# Fitting a helical minibinder to a bacterial DUF86 protein

One arginine stands out at this site on a bacterial DUF86 domain-containing protein: it projects from an arginine-rich helix toward both helices of a 73-residue minibinder. All structures and effects on binding described here are computed predictions, not measurements.

Target sequence: MSNRNDKLLLEDILEASSKILDYTVNMNLDSFFNDEKTKDAVARNFEIIGEASNRISESVKKKNQDIDWIRLRGFRNRIVHDYFGVDFTIVWSIIENNLEELNDKVKQILSNFK

Starting binder: NKMLKEIKKELKEIDYPLQKTINKLYDMLEEAEAKGDKEAVKILASTIKTLEKIGNKILLKIQATKRAIKASQ

Computed backbone of the complex, before any changes:
Amino acid sequence: MSNRNDKLLLEDILEASSKILDYTVNMNLDSFFNDEKTKDAVARNFEIIGEASNRISESVKKKNQDIDWIRLRGFRNRIVHDYFGVDFTIVWSIIENNLEELNDKVKQILSNFK
Amino acid sequence: NKMLKEIKKELKEIDYPLQKTINKLYDMLEEAEAKGDKEAVKILASTIKTLEKIGNKILLKIQATKRAIKASQ
Repeated sequence: MSNRNDKLLLEDILEASSKILDYTVNMNLDSFFNDEKTKDAVARNFEIIGEASNRISESVKKKNQDIDWIRLRGFRNRIVHDYFGVDFTIVWSIIENNLEELNDKVKQILSNFK
Repeated sequence: NKMLKEIKKELKEIDYPLQKTINKLYDMLEEAEAKGDKEAVKILASTIKTLEKIGNKILLKIQATKRAIKASQ
């Protein structure tokens, strides 16, 4: 897979993570948990992140091991195989504690492709 | 706090291979579903559910430890 393909996949991750952050910007756990439309939109964008993360070259992953690539792939698996069993408390904890850092790191990686 | 950082490190060392295993089991579940192997599907689904519960608890402990580290700084 070429560096240009990795760039497009990273752009997909950046766009999807930015959408999740935007959709949840004024929410807390209770409001998120009770908002089925937002939960569906968030889940769809995590699936995009997971699919793109799975396709990113090992070279990029090895250089950026501070990103939890394995857990990102796990979102695709959970959504595809057991969407109604997805634990949205865990999804929220990742949005709250990890997602902005992921978004910033992807921006940093993309700046190096220029 | 050195102790809190060590606890976080130990939890991450368990978490990473557990998540790799769960992902592998999902790959195997897809294969079992495609083959119509109903017994394998049952065992895989049950195993994944059990391991995900453990993984979720570990993740929450990692996040709580991270917050405690920040509070101590």

That arginine is the target's Arg71. The binder's first helix runs along the target from Ile70 to His81, while its second crosses target Arg78, covers Ile90 and Ile94, and reaches Asn97, Asn98 and Glu101. Every mutation is in the binder, and each candidate is built on and compared with the working design, the best one so far.

## 1. p.Leu60Tyr

In the p.Leu60Tyr variant, the binder's predicted hold on the target is essentially unchanged. Leu60, on the second helix, rests against target Ile90. Tyrosine keeps that contact and also reaches target Ser93, but the extra surface brings no clear benefit, so leucine stays.

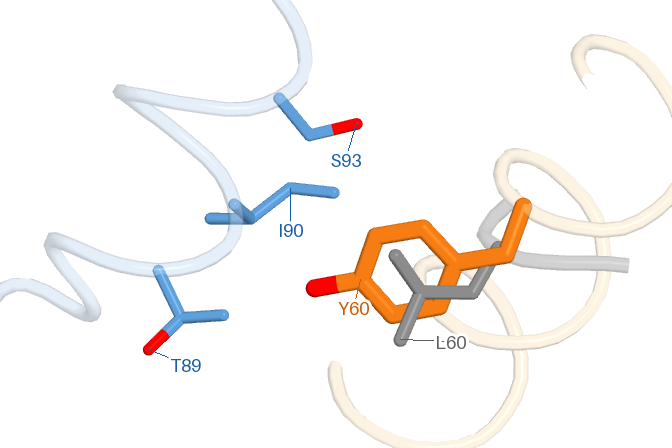
The p.Leu60Tyr site, with the old side chain in gray, the new one in orange, and target Thr89, Ile90 and Ser93 in blue. Dashes in these pictures mark polar contacts in a single prediction; a bond that most other predictions lack is treated as absent in the text.

## 2. p.Leu59Asp

The p.Leu59Asp mutation seems to hurt predicted binding. Binder Leu59 lies against target Arg71 and Ile94, and with aspartate the binder cannot be placed reliably. A carboxylate might look attractive beside arginine, but it probably makes a poor substitute for leucine's nonpolar packing. Leu59 is retained.

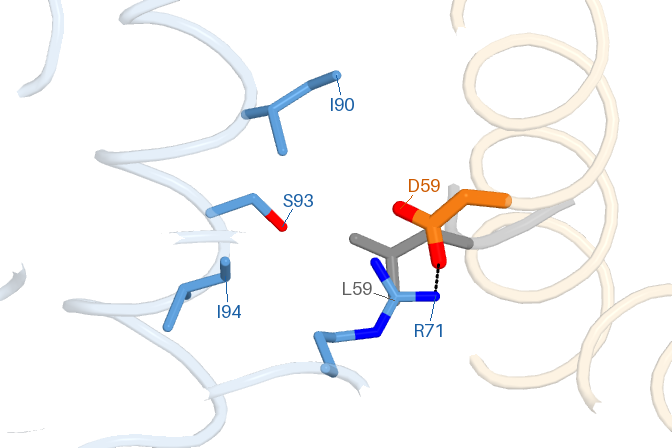
The p.Leu59Asp site with target Arg71, Ile90, Ser93 and Ile94.

## 3. p.Gln19Lys and p.Glu52Tyr

The variant with p.Gln19Lys and p.Glu52Tyr is expected to bind far less tightly than the working design. Both original residues engage target Arg78, Gln19 by a hydrogen bond and Glu52 by a salt bridge. No dependable arrangement emerges for the mutant, which is dropped. Adding a positive charge and removing a negative one near arginine is plausibly costly, though the effects cannot be separated.

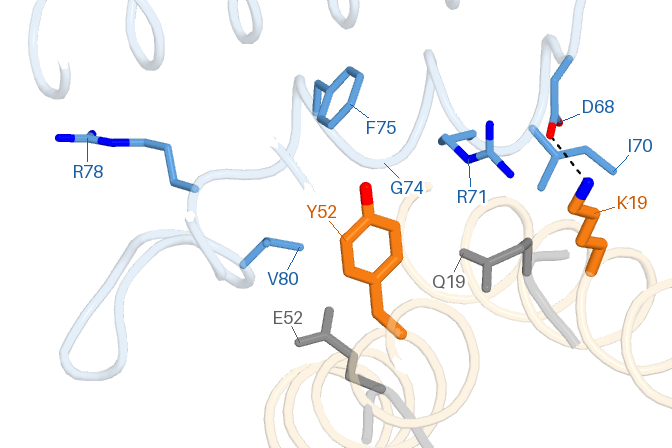
The p.Gln19Lys and p.Glu52Tyr sites with target residues including Arg71, Gly74 and Arg78.

## 4. p.Asp15Lys and p.Leu59Trp

With p.Asp15Lys and p.Leu59Trp, the candidate is modelled as a severely compromised binder. Binder Asp15 forms a salt bridge with target Arg71, the arginine that binder Leu59 leans on. Lysine could repel it and tryptophan could crowd it, but the mutant's placement is too uncertain to tell. Neither is kept.

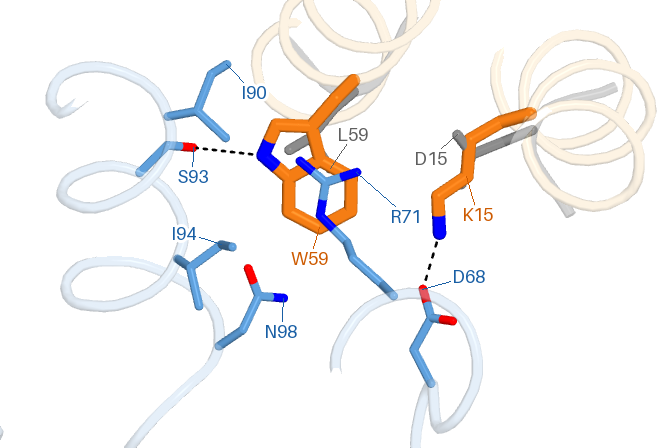
The p.Asp15Lys and p.Leu59Trp sites with target residues including Asp68, Arg71 and Ile94.

## 5. p.Gln19Glu and p.Tyr26Gln

With p.Gln19Glu and p.Tyr26Gln, the predicted hold is far weaker. Binder Gln19 contacts target Arg71 and Arg78, while the ring of binder Tyr26 covers target Asn77 and His81. The mutant finds no convincing position and is discarded. Losing the ring may matter, but the glutamate could also contribute.

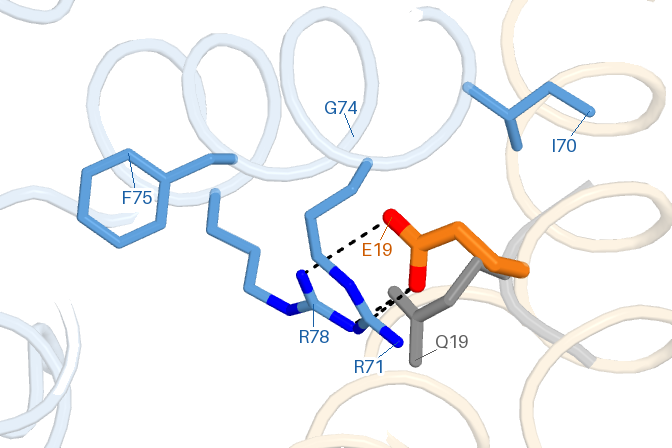
The p.Gln19Glu site with target residues including Arg71, Gly74 and Arg78.

## 6. p.Asp27Trp

The p.Asp27Trp mutation seems not to matter for predicted binding. Asp27, on the first helix, pairs with target Arg73, whereas tryptophan finds no lasting partner. That salt bridge appears dispensable, perhaps because water competes well for both charges. The working design keeps Asp27.

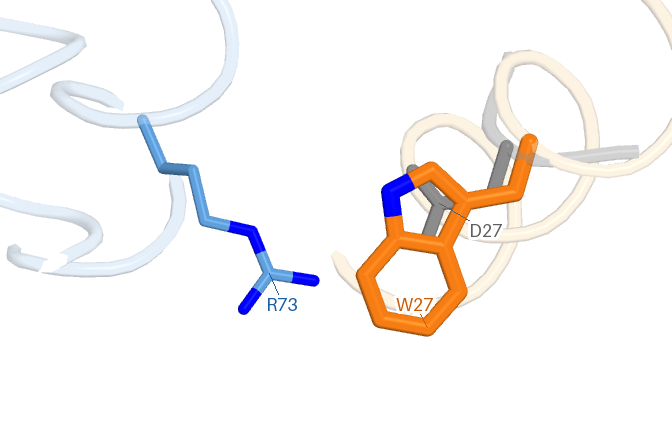
The p.Asp27Trp site with target Arg73.

## 7. p.Asn56Asp

The p.Asn56Asp variant is predicted to bind more tightly than the working design. Aspartate preserves this second-helix position's packing against target Ile90 and adds a salt bridge to target Arg78, apparently outweighing the like charge of nearby target Asp87.

Elsewhere, hydrogen bonds appear from binder Asn23 to the target's Gly74 backbone and between the binder's Gly55 backbone and target Arg71, while binder Glu30 loses its salt bridge to target Arg76. Asp56 is carried forward.

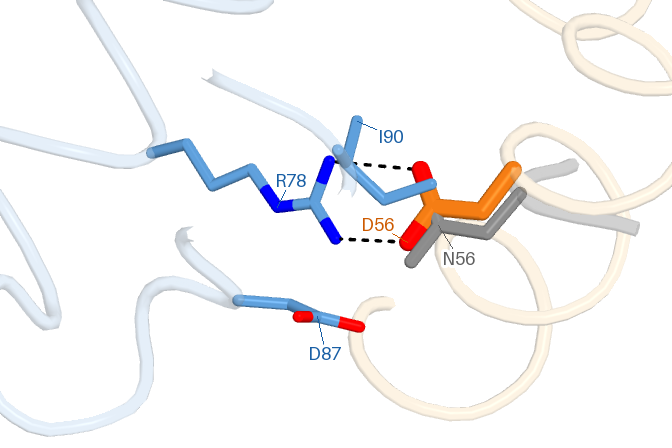
The p.Asn56Asp site with target Arg78, Asp87 and Ile90.

## 8. p.Asp15Gln

The p.Asp15Gln variant is modelled as a much poorer binder. Glutamine gives up the salt bridge to target Arg71 and only grazes it and target Asp68. The bond between binder Gly55 and that arginine also goes, as does the one from binder Gln63 to the target's Ser93 backbone.

New contacts with target Tyr83 and Phe84 do not compensate. Asp15 stays, its charge probably helping to position the arginine.

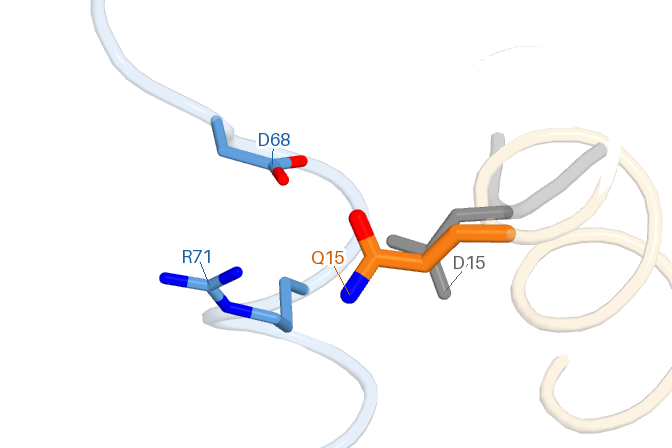
The p.Asp15Gln site with target Asp68 and Arg71.

## 9. p.Tyr16Lys and p.Tyr26Asn

With p.Tyr16Lys and p.Tyr26Asn, the computed hold is far weaker. Binder Tyr16 only brushes target Ile70, and lysine makes no consistent contact. Asparagine at 26 still meets target Asn77 but loses His81, and binder Asn23 lets go of target Arg73, Gly74 and Asn77. The Tyr26 ring may support this whole patch, although it is not tested alone. Both mutations are dropped.

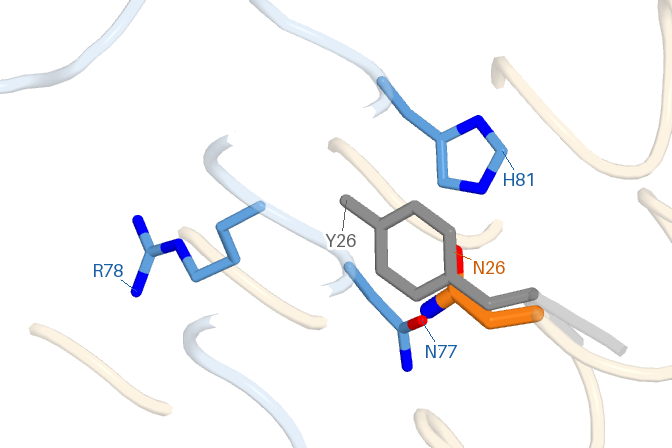
The p.Tyr26Asn site with target Asn77, Arg78 and His81.

## 10. p.Lys66Tyr

The p.Lys66Tyr mutation seems to make little difference to predicted binding. Lys66, late in the second helix, forms a salt bridge with target Glu101, and tyrosine puts nothing stable in its place. This peripheral pair evidently contributes little, and the working design is unchanged.

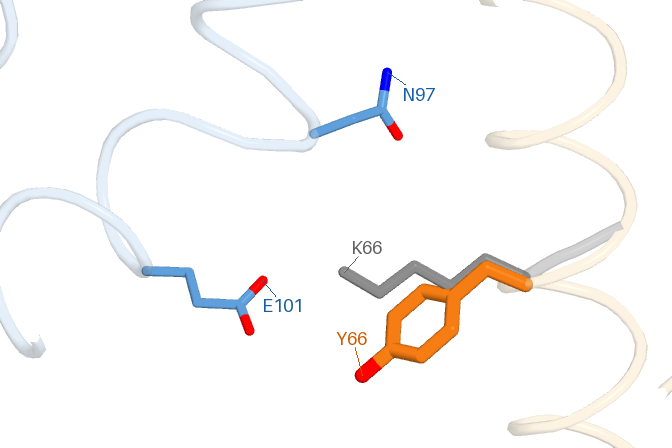
The p.Lys66Tyr site with target Asn97 and Glu101.

## 11. p.Lys20Gln

The p.Lys20Gln variant is expected to bind more tightly than the working design. On the first helix, Lys20 scarcely reaches target Ile70, whereas glutamine settles against it. A neutral side chain may sit more comfortably by this hydrophobic residue, and it removes a positive charge near the target's arginines. Gln20 is adopted.

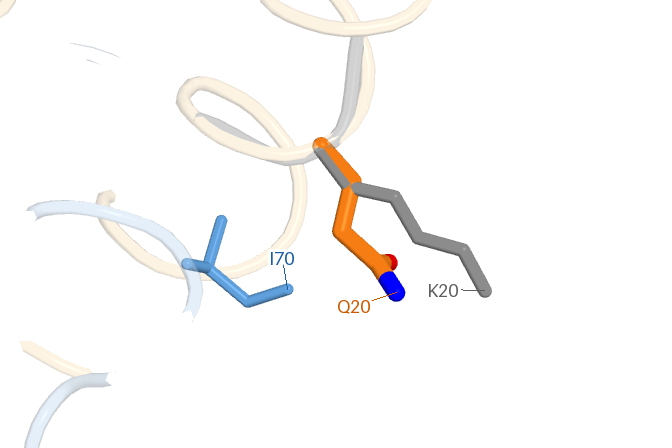
The p.Lys20Gln site with target Ile70.

## 12. p.Lys8Tyr and p.Tyr16Arg

With p.Lys8Tyr and p.Tyr16Arg, the candidate is modelled as an improved binder. Position 8 has no persistent target contact before or after, and arginine at 16 touches target Ile70 less than tyrosine does, so the direct contacts do not explain the gain. A new salt bridge between binder Lys12 and target Asp68 may contribute. Both mutations go forward.

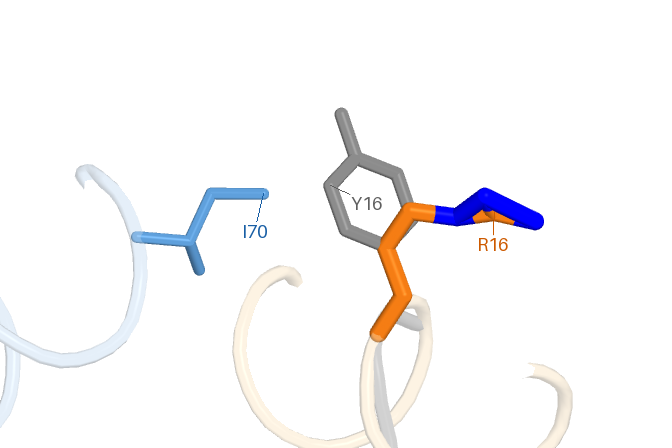
The p.Tyr16Arg site with target Ile70.

## 13. p.Asn23Ser and p.Lys66Tyr

With p.Asn23Ser and p.Lys66Tyr, the predicted hold is weaker. Binder Asn23 hydrogen-bonds to the target's Asn77 and to its backbone at Ile70 and Gly74. The shorter serine hardly reaches this surface, and binder Gln20 slips off target Ile70.

Tyrosine at 66 again forfeits the salt bridge to target Glu101. Since that change alone is neutral in candidate 10, serine is the likelier cause. Neither is kept.

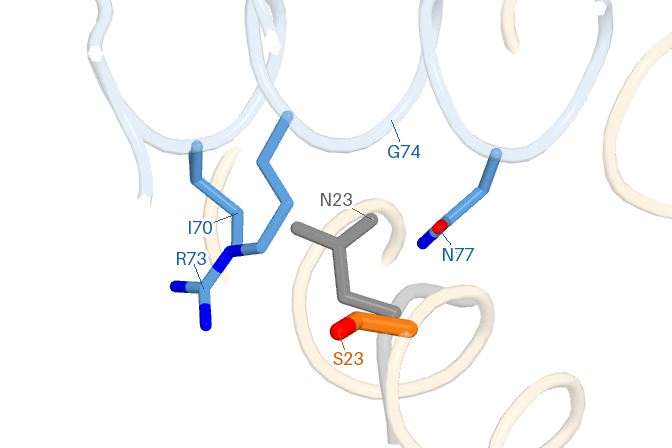
The p.Asn23Ser site with target Ile70, Arg73, Gly74 and Asn77.

## 14. p.Asp56Asn and p.Gln63Asn

Together, p.Asp56Asn and p.Gln63Asn seem to hurt predicted binding. The salt bridge from position 56 to target Arg78 disappears, along with the hydrogen bonds gained in candidate 7. Asparagine at 63 still bonds to target Ser93 and Asn98, but loses glutamine's packing and backbone bond at Ser93. Reverting position 56 probably explains at least part of the decline, and the pair is set aside.

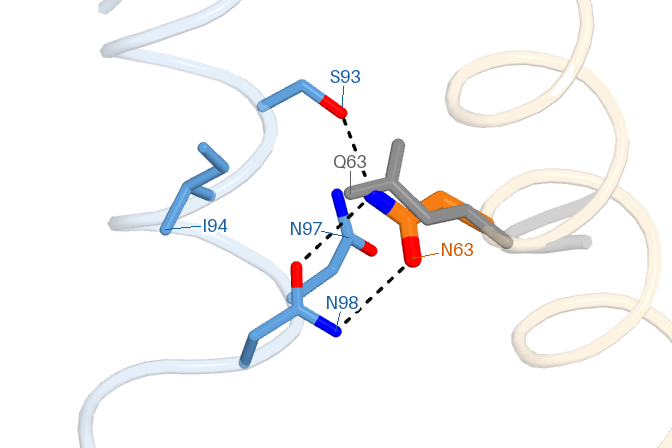
The p.Gln63Asn site with target Ser93, Ile94, Asn97 and Asn98.

## 15. p.Gly55Asp and p.Gln63Asn

The variant with p.Gly55Asp and p.Gln63Asn is predicted to bind less tightly than the working design. Position 55 exchanges its backbone hydrogen bond to target Arg71 for a salt bridge, while the shortened residue 63 again misses the target's Ser93 backbone. The shared mutation in this and the previous candidate suggests that glutamine's reach matters, though replacing glycine may carry its own cost. Both are rejected.

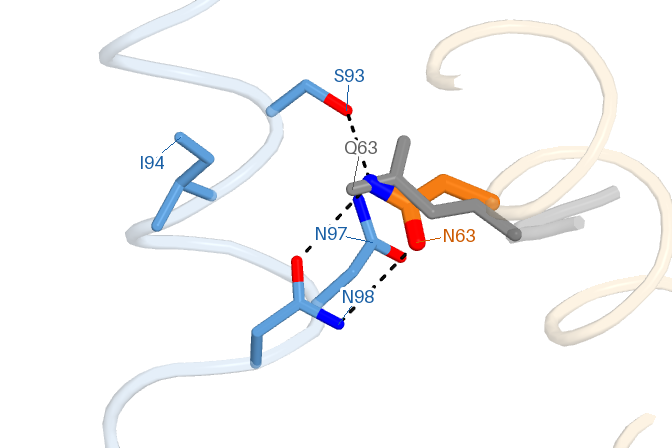
The p.Gln63Asn site in this candidate, with target Ser93, Ile94, Asn97 and Asn98.

## 16. p.Leu60Arg

The p.Leu60Arg variant is modelled as roughly equivalent to the working design. Arginine maintains the packing against target Ile90 and adds a hydrogen bond to target Thr89, while binder Gln63 loses its packing against target Ser93. Leucine, tyrosine and arginine all seem to offer enough nonpolar surface here. Leu60 remains.

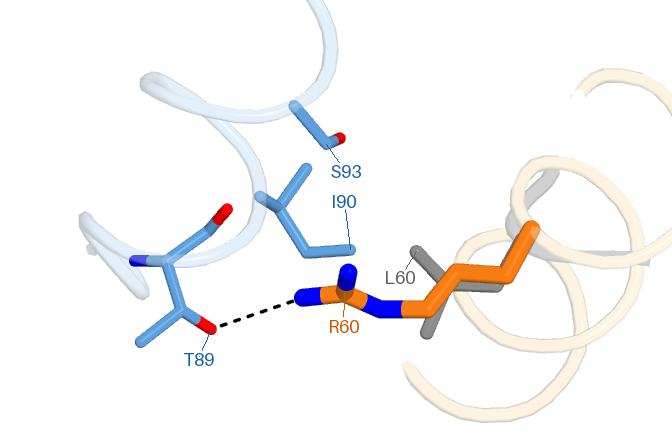
The p.Leu60Arg site with target Thr89, Ile90 and Ser93.

## 17. p.Gln20Leu and p.Glu30Leu

With p.Gln20Leu and p.Glu30Leu, the computed hold is about the same. Leucine at 20 meets target Ile70 as glutamine does. Position 30 loses its hydrogen bond and packing with target His81, which binder Leu29 now touches, and binder Asn23 loses its bond to target Asn77. Gains and losses may cancel, and neither mutation is adopted.

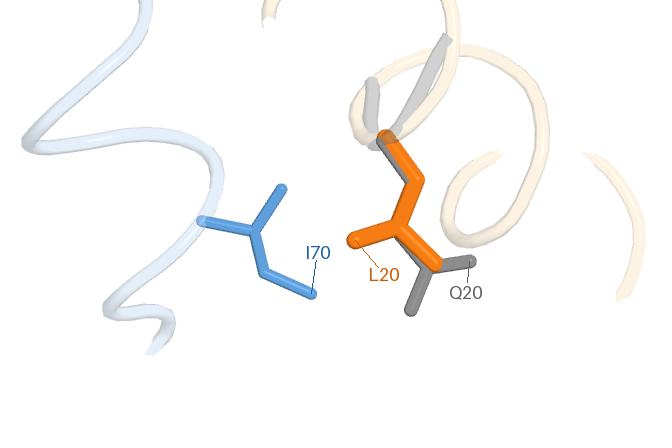
The p.Gln20Leu site with target Ile70.

## 18. p.Arg16Glu and p.Tyr26Phe

The combination of p.Arg16Glu and p.Tyr26Phe appears to weaken predicted binding. Phenylalanine keeps the ring against target Asn77 and His81 and adds Arg78, while glutamate loses arginine's faint touch on target Ile70. The links from binder Lys12 to target Asp68 and from binder Gly55 to target Arg71 both vanish.

Glutamate may distract Lys12 or repel the target's Asp68, but a role for the missing hydroxyl cannot be excluded. The pair is dropped.

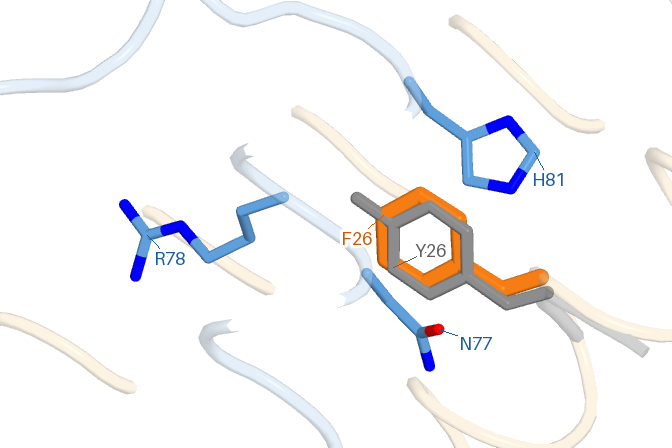
The p.Tyr26Phe site with target Asn77, Arg78 and His81.

## 19. p.Gln19Tyr and p.Lys66Gln

The variant with p.Gln19Tyr and p.Lys66Gln is expected to bind more tightly than the working design. Tyrosine keeps glutamine's contact with target Arg71 and extends over target Gly74, where the lack of a side chain leaves room for a ring. Binder Asp15 now packs against that arginine too.

Glutamine at 66 surrenders the salt bridge to target Glu101 and just skims target Asn98. The ring is the more plausible source of the gain, though it is not isolated. Both mutations are kept.

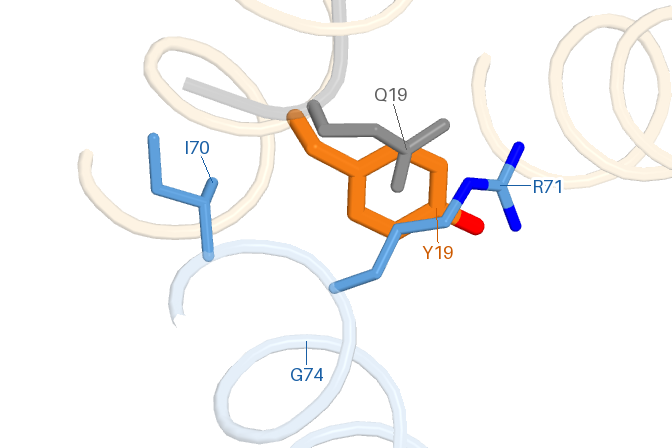
The p.Gln19Tyr site with target Ile70, Arg71 and Gly74.

## The final design and what the target favors

Candidate 19 is the best overall, with a confidently modelled interface and far better predicted binding than the start. It carries p.Lys8Tyr, p.Tyr16Arg, p.Gln19Tyr, p.Lys20Gln, p.Asn56Asp and p.Lys66Gln.

Final binder: NKMLKEIYKELKEIDRPLYQTINKLYDMLEEAEAKGDKEAVKILASTIKTLEKIGDKILLKIQATQRAIKASQ

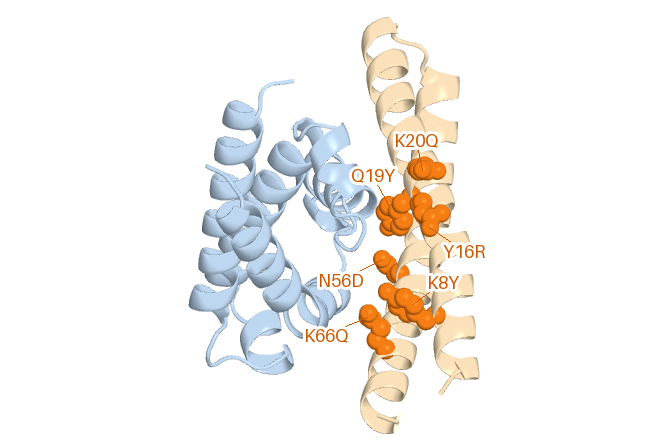
The final complex, with the target in pale blue, the binder in pale orange and the side chains that differ from the start as orange spheres.

The predictions favor carboxylates aimed at the target's Arg71 and Arg78. Binder Asp15 and Asp56 are the clearest cases, each supported by a single mutation, and Glu52 also pairs with the latter arginine. The salt bridges from binder positions 27 and 66 appear expendable, so the location of a charge pair matters.

Around these charges, the predictions favor close packing: leucine at 59 against target Arg71 and Ile94, tyrosine at 19 over target Gly74, a neutral residue at 20 against target Ile70, and an aromatic ring at 26 against target Asn77 and His81. Binder Asn23 and Gln63 supply amides long enough to reach the target's backbone, while position 60 accepts varied side chains that cover target Ile90. The preferences at binder positions 19, 23, 26, 52 and 63 rest on paired mutations and are less certain.

The changes to avoid, as modelled, are neutralizing binder Asp15 or Asp56, putting a carboxylate at 59 and, more tentatively, shortening the residues at 23 and 63 or trading the ring at 26 for a smaller polar side chain.